The target is a methylated-DNA--[protein]-cysteine S-methyltransferase from a Patescibacteria bacterium: MNRFQYRVLKLTSEIPKGSITTYKILAEKLGTKAYKAVGSALKNNPTPIIIPCHRVVKSNGELGGFSSKVYRKEDLLREEGIEIKNNKIINFKERVYRF

The binder is a nanobody, numbered sequentially along its chain, and it starts as: EVQLQASGGGLVQAGGSLRLSCAASGRTSKITIWAWFRQAPGKEREFVTAIVIIIDVKSYTDSVKGRFTISRDNAKNTVYLEMNSLKPEDTAVYYCATTDPGKVSNSRSPNNFKYWGQGTQVTVSS

A model of the two together, with the target as the first chain:
Amino acid sequence: MNRFQYRVLKLTSEIPKGSITTYKILAEKLGTKAYKAVGSALKNNPTPIIIPCHRVVKSNGELGGFSSKVYRKEDLLREEGIEIKNNKIINFKERVYRF
Amino acid sequence: EVQLQASGGGLVQAGGSLRLSCAASGRTSKITIWAWFRQAPGKEREFVTAIVIIIDVKSYTDSVKGRFTISRDNAKNTVYLEMNSLKPEDTAVYYCATTDPGKVSNSRSPNNFKYWGQGTQVTVSS
Repeated sequence: MNRFQYRVLKLTSEIPKGSITTYKILAEKLGTKAYKAVGSALKNNPTPIIIPCHRVVKSNGELGGFSSKVYRKEDLLREEGIEIKNNKIINFKERVYRF
Repeated sequence: EVQLQASGGGLVQAGGSLRLSCAASGRTSKITIWAWFRQAPGKEREFVTAIVIIIDVKSYTDSVKGRFTISRDNAKNTVYLEMNSLKPEDTAVYYCATTDPGKVSNSRSPNNFKYWGQGTQVTVSS
């Protein structure tokens, strides 16, 4: 695991259950605008769920990608009490966690 | 190729404390995640806590947050579960588990863990 992925996953682990953050917020917290690299680091998360990469979504409230063969990102978020309609977070602004 | 030995269970009154240990032997350099699961009578084995070694990230199921603490001693290849403020619903056989390096689909699912210790019984009386 490289240092960038380490930092991305470490921050991701701080997102509380029932909250989400965005790729942009994560990148900015790390002092970068490399949003694609943040997405790639999350896609390669070796321990999903424990490191809650499913809680990271797009700035427009759309869910974005999630690499699991067993679980859907929307199902995990709904289990945490997050309402989703048409691939978008309902009450997005109220759900956003800032570090 | 990893052997796990869990210990430290016992009988304790509600509100009491216990410390479980899980010692690893064999090819322990491959351990990337340690987890504790528990199984109450008539129930499925459920996730309690884990530590992701590389990033030193700890995760807890909601019912034990603030009461249980996972920790490790790398020199002894041992992980601990400190259980405080124990409740009767914590009564279960506690298992430690680990798996090979690599991506798993759900790091809280027992199906993603290859190596298991023998359980240690924790009984909490009211």

The site combines helical target residues, including Y6, K10, S13 and K43, with loop residues: M1, K17, the stretch from N45 to I51, and another from S67 to Y71. The nanobody's CDR2 lies against the target's N-terminal region, while CDR3 follows the two loop stretches. From the binder's framework, F47 touches target I50 and D62 forms a salt bridge with target K17.

All structures here are computer models, and every effect on binding is a prediction drawn from them, not a measurement.

## Neighbors in CDR2

What does I54E+I55L do to the starting design? The mutant is a better predicted binder. Binder I54 only rested against target M1, whereas E54 also hydrogen-bonds to its backbone. L55 keeps the isoleucine's contacts with target M1, Y6 and I51 and its backbone hydrogen bond to K10, and reaches L9 as well. Either the polar anchor or the fuller hydrophobic fit could outweigh the few contacts CDR3 loses. Both mutations enter the running best.

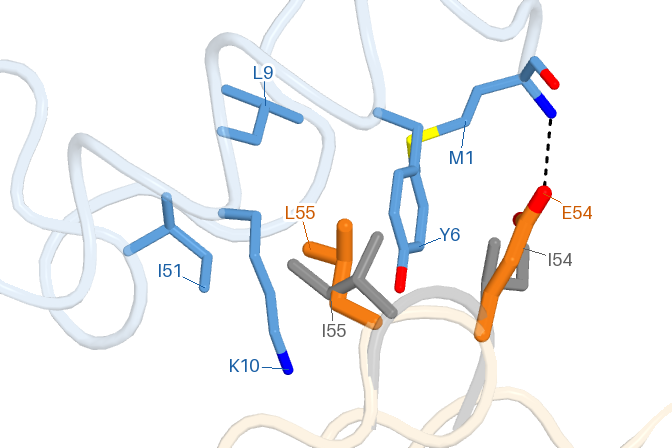
I55L and I54E beside target M1, Y6, L9, K10 and I51, with old side chains gray, new ones orange and target residues blue. Dashes in these pictures mark polar contacts in a single prediction; some don't hold up in repeat predictions, and the text doesn't count them.

## Positions 33 and 58

How does I33L+K58T compare with that design? It comes out ahead in the prediction. In CDR1, residue 33 only grazes target T47 and I50 before and after, and residue 58 in CDR2 has no lasting contact in either form. Their own contacts do not explain the gain, though in CDR3, K103 regains a hydrogen bond to target K43 and S105 engages target S68 and V70. The running best takes both mutations.

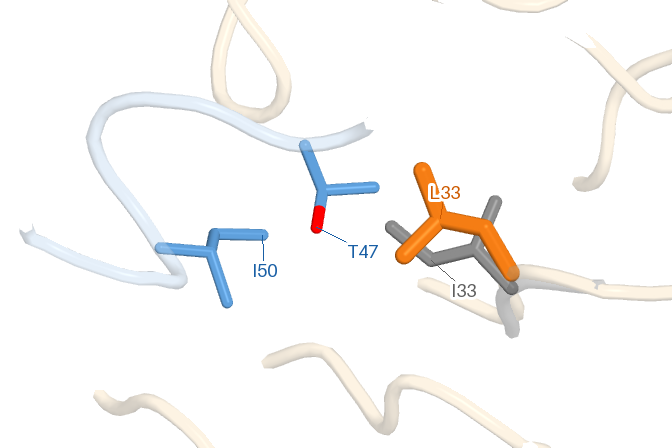
I33L next to target T47 and I50.

## A shorter acid and a lysine

What follows from E54D+S59K? The pair is expected to reduce affinity. Aspartate keeps glutamate's charge but is a carbon shorter, and it loses the hydrogen bond to target M1. K59 keeps the serine's contact with target I50 and bonds to the backbone of S13, but the salt bridge from binder D62 to target K17 disappears. Either loss could matter, and the running best stays as it is.

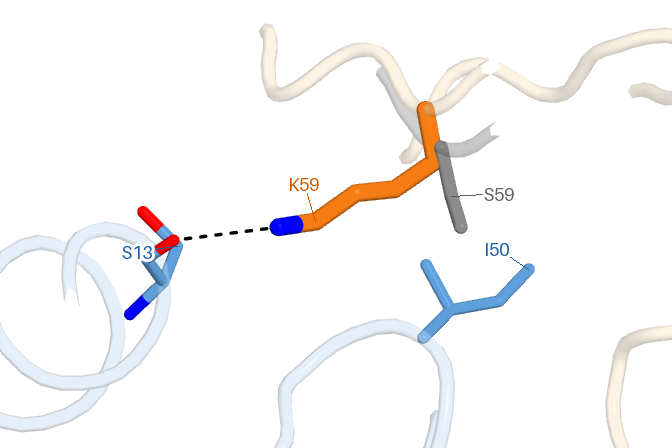
S59K with target S13 and I50.

## Moving a positive charge

And if one lysine is added and another removed, in E54K+K103Q? This is a poorer predicted binder. K54 gives up target M1 and merely brushes Y6. In CDR3, K103 hydrogen-bonded to the backbones of target K43 and S67; Q103 keeps K43 and picks up N45, but lets go of S67. Lysine's length and charge may suit bridging those backbone carbonyls, although the change at 54 could equally explain the result.

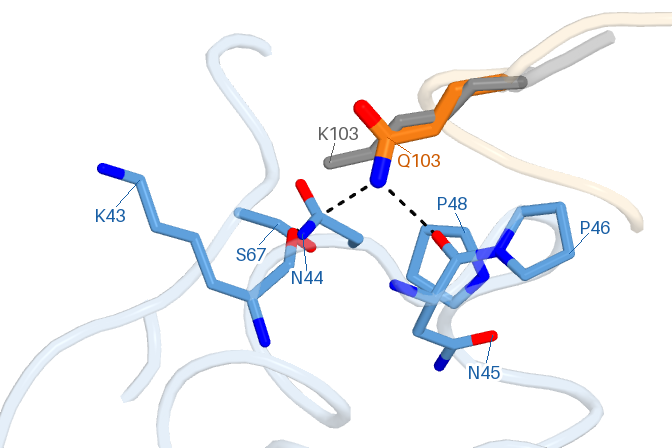
K103Q among target K43, N44, N45, P46, P48 and S67.

## CDR1 and CDR3 together

Where does T32Q+R108I land? It is predicted to boost binding. Binder T32 had no consistent contact, while the longer Q32 reaches target T47. R108 lay against target I49 alone in the running best, and I108 covers both I49 and I50. A branched hydrocarbon is a natural partner for these isoleucines, but the credit cannot be divided between the mutations. Both are carried forward.

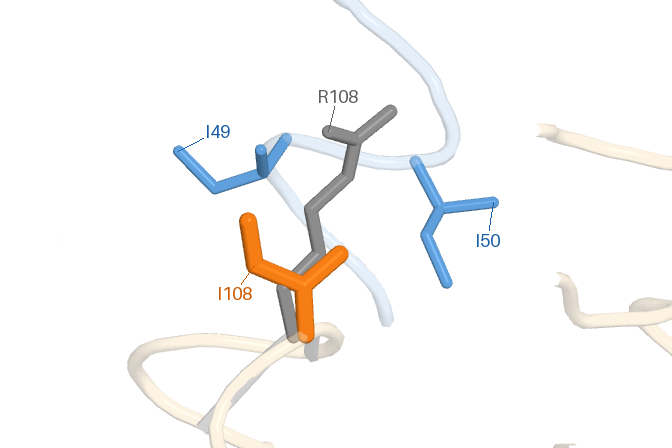
R108I against target I49 and I50.

## Positions 57 and 102

What should we expect of V57T+G102K? It comes out behind the running best in the prediction. Binder V57 nestles against target K10, S13 and I51; threonine, similar in shape but with a hydroxyl replacing a methyl, retains only I51. G102 skimmed target P46, and K102 finds no stable partner, while the neighboring K103 loses target K43 and P46. This mutant alone cannot tell us which mutation is responsible.

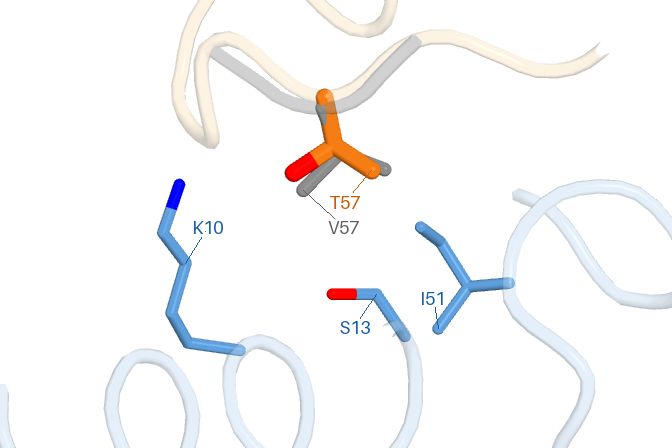
V57T near target K10, S13 and I51.

## Opposite charges in CDR3

What happens with the same lysine in G102K+S105D? Predicted binding is essentially unchanged, so the running best is retained. K102, like the glycine, just skims target P46. Binder S105 had a backbone hydrogen bond to target S68 and touched V70, whereas D105 makes only glancing contacts with P48, I49 and K69. Both mutations appear tolerable, unless one compensates for the other.

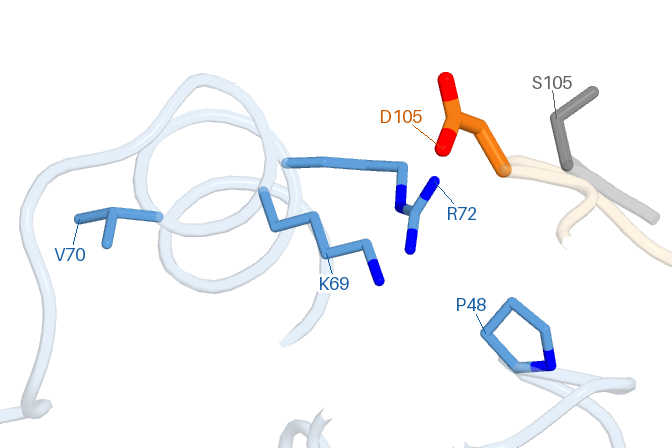
S105D with target P48, K69, V70 and R72.

## Threonine with aspartate

What about the remaining pairing, V57T+S105D? It is predicted to diminish binding. This time D105 is well engaged, hydrogen-bonding to target S68 and the backbones of K69 and V70. T57 bonds to target K10 but again loses valine's snug fit against K10 and S13. Both mutants containing V57T fall behind while their other mutations together are neutral, so V57T is the likely cost. Extra hydrogen bonds need not make up for lost packing.

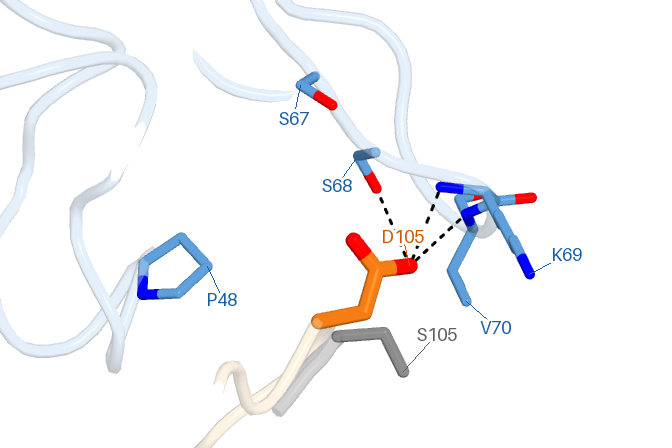
S105D alongside target P48, S67, S68, K69 and V70.

## Two larger hydrophobic residues

How does CDR2 respond to V52L+V57I? The mutant is a much poorer predicted binder. I57 touches the same target residues as valine, but residue 52 trades target I51 for T47, and the whole pose shifts. Binder Q32 and F47 lose their contacts, and E54 its hydrogen bond to target M1. The added carbons may be more than this part of the interface can hold.

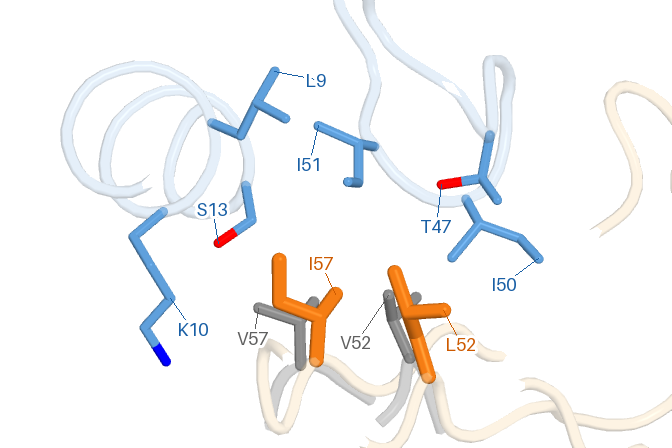
V57I and V52L among target L9, K10, S13, T47, I50 and I51.

## A ring and a glycine

What comes of L55F+S105G? It is expected to reduce affinity sharply. F55 meets the same target residues as leucine, yet the adjacent E54 loses its bond to target M1, and binder Q32 and F47 lose their contacts too. G105 releases target S68 and V70. Since S105D can lose those same contacts with no net penalty, the bulky ring is a plausible cause, though glycine may also loosen CDR3.

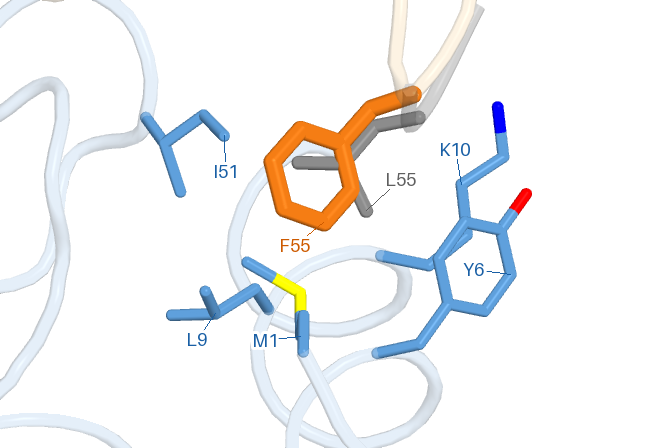
L55F with target M1, Y6, L9, K10 and I51.

## Positions 54 and 104

How does E54R+V104I fare? It comes out behind in the prediction. R54 loses the hydrogen bond to target M1 and only brushes M1 and Y6. Residue 104 keeps its backbone-to-backbone hydrogen bond with target P46, so the larger side chain adds no evident contact. The change at 54 is the more visible loss, echoing aspartate and lysine there.

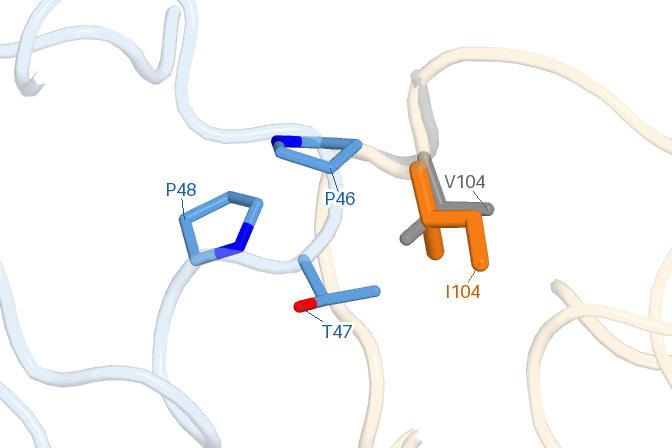
V104I beside target P46, T47 and P48.

## Proline and aspartate

What is the effect of Q32P+G102D? It is predicted to diminish binding greatly. P32 abandons the glutamine's contact with target T47, and D102 loses even glycine's light touch on P46. Binder K103 also comes away from target K43 and P46. Proline restricts the backbone and replacing glycine removes freedom, so either mutation may distort its loop.

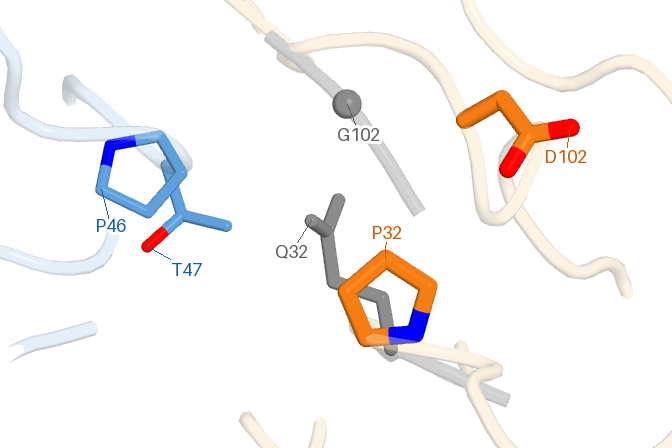
Q32P and G102D near target P46 and T47.

## Two conservative substitutions

How much difference does E54D+I108L make? The mutant falls far behind in the prediction. D54 again fails to bond to target M1. L108 still covers target I49 and I50, but binder S107 loses its hydrogen bond to the I50 backbone, and K103 its bond to the S67 backbone. The drop exceeds that of E54D+S59K, suggesting that isoleucine's branching near the backbone helps seat CDR3.

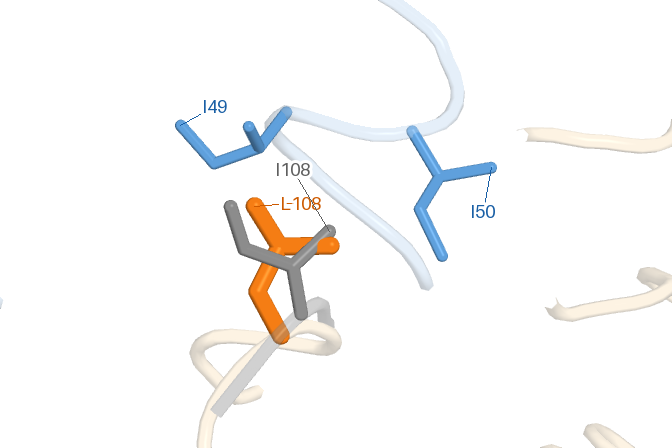
I108L against target I49 and I50.

## Aromatics in CDR1 and CDR2

What does L33F+D56W bring? It is a far poorer predicted binder. F33 contacts target T47 and I50, as leucine does in the running best, and W56 grazes target K10 no more closely than aspartate. Meanwhile binder Q32 loses target T47, and K103 loses K43 and P46. The rings find no new partners and may push their surroundings out of place.

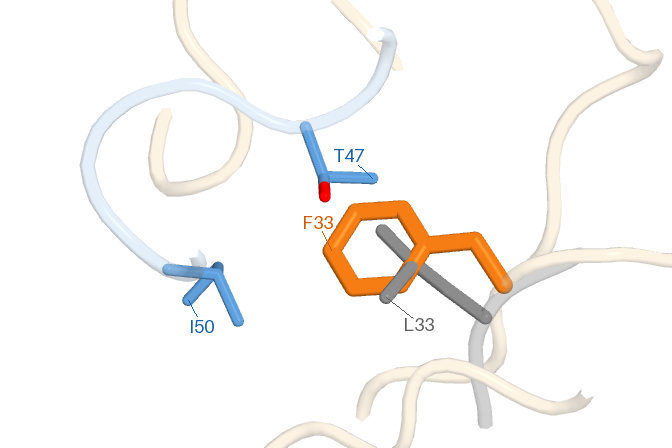
L33F next to target T47 and I50.

## Phenylalanine and alanine

Where does Q32F+G102A stand? It is expected to reduce affinity. F32 keeps target T47 and adds P46, which A102 skims much as glycine did. However, binder K103 loses P46 and its bond to the target S67 backbone, and V57 loses target I51. The ring may gain its contact at the expense of CDR3, though the alanine's share is unknown.

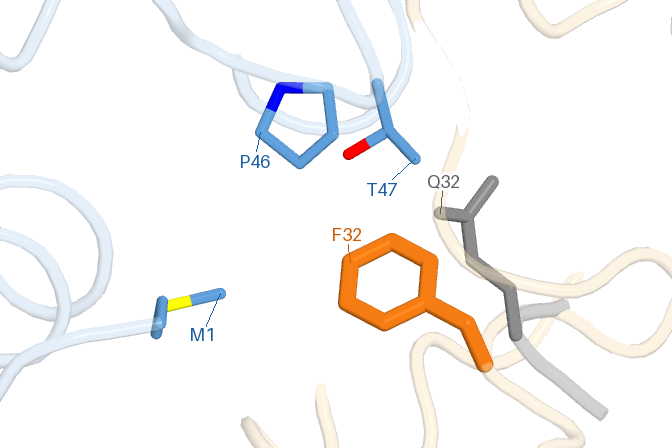
Q32F with target M1, P46 and T47.

## Replacing two serines

What happens with S59N+S107R? The prediction puts it far behind the running best. Binder S107 tucks against target T47 and I50 and hydrogen-bonds to the backbones of P48 and I50. Arginine gives all of this up and engages target Y71 instead, probably because it cannot fit where serine sits. N59 also keeps only a faint contact with target I50, and binder F47 loses that residue.

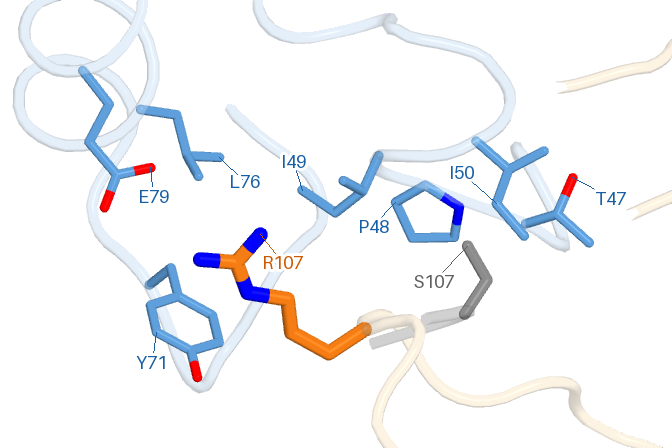
S107R amid target T47, P48, I49, I50, Y71, L76 and E79.

## Leucine and glycine in CDR2

What does E54L+S59G do? It is a poorer predicted binder. Leucine's side chain cannot hydrogen-bond, and L54 leaves target M1 for a light touch on Y6. G59, with no side chain, scarcely reaches target I50. Every replacement of E54 loses the M1 bond and falls behind, which points to glutamate's reach and charge, though each comes with a second mutation.

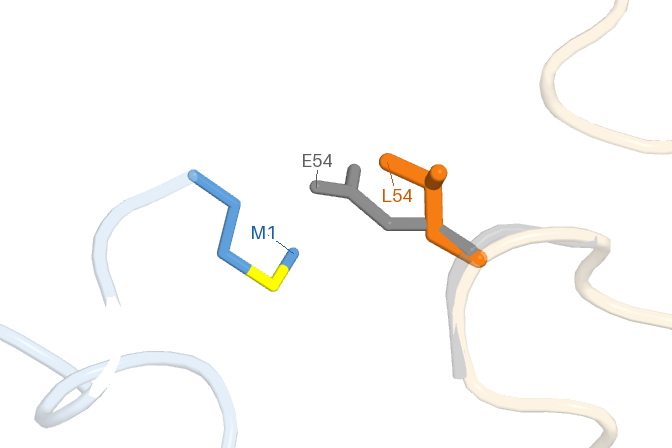
E54L beside target M1.

## What the predictions favor

The best design overall carries T32Q+I33L+I54E+I55L+K58T+R108I. It is a far better predicted binder than the start, with a modelled interface of moderate confidence.

Its sequence is: EVQLQASGGGLVQAGGSLRLSCAASGRTSKIQLWAWFRQAPGKEREFVTAIVIELDVTSYTDSVKGRFTISRDNAKNTVYLEMNSLKPEDTAVYYCATTDPGKVSNSISPNNFKYWGQGTQVTVSS

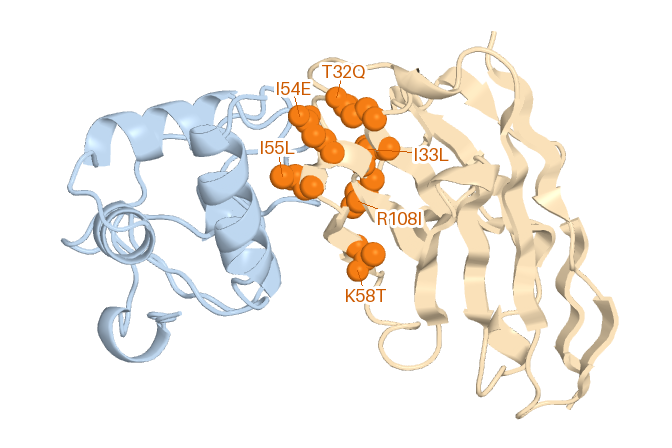
The final complex, with the target pale blue, the binder pale orange and side chains that differ from the start as orange spheres.

At the target's N-terminal region, the predictions favor glutamate at binder position 54 to bond with the M1 backbone, leucine at 55 against target M1, Y6, L9 and I51, and compact valines at 52 and 57. Framework D62 supplies a salt bridge to target K17.

Along the target's P46 to I51 loop, they favor backbone hydrogen bonds from binder V104 and a small serine at 107, with Q32, L33, F47, S59 and I108 covering target T47, I49 and I50. Binder K103 bridges the backbones of target K43 and S67, and N106 bonds to target Y71. Positions 102 and 105 appear to allow some variation.

The mutations to be wary of, all judged in pairs, are aromatic rings at 32, 33, 55 or 56, proline at 32, extra bulk at 52 or 107, threonine at 57, leucine at 108 and anything that costs E54 its bond. In these models, the target favors modestly sized hydrophobic side chains that fit closely and leave the hydrogen bonds to its backbone intact.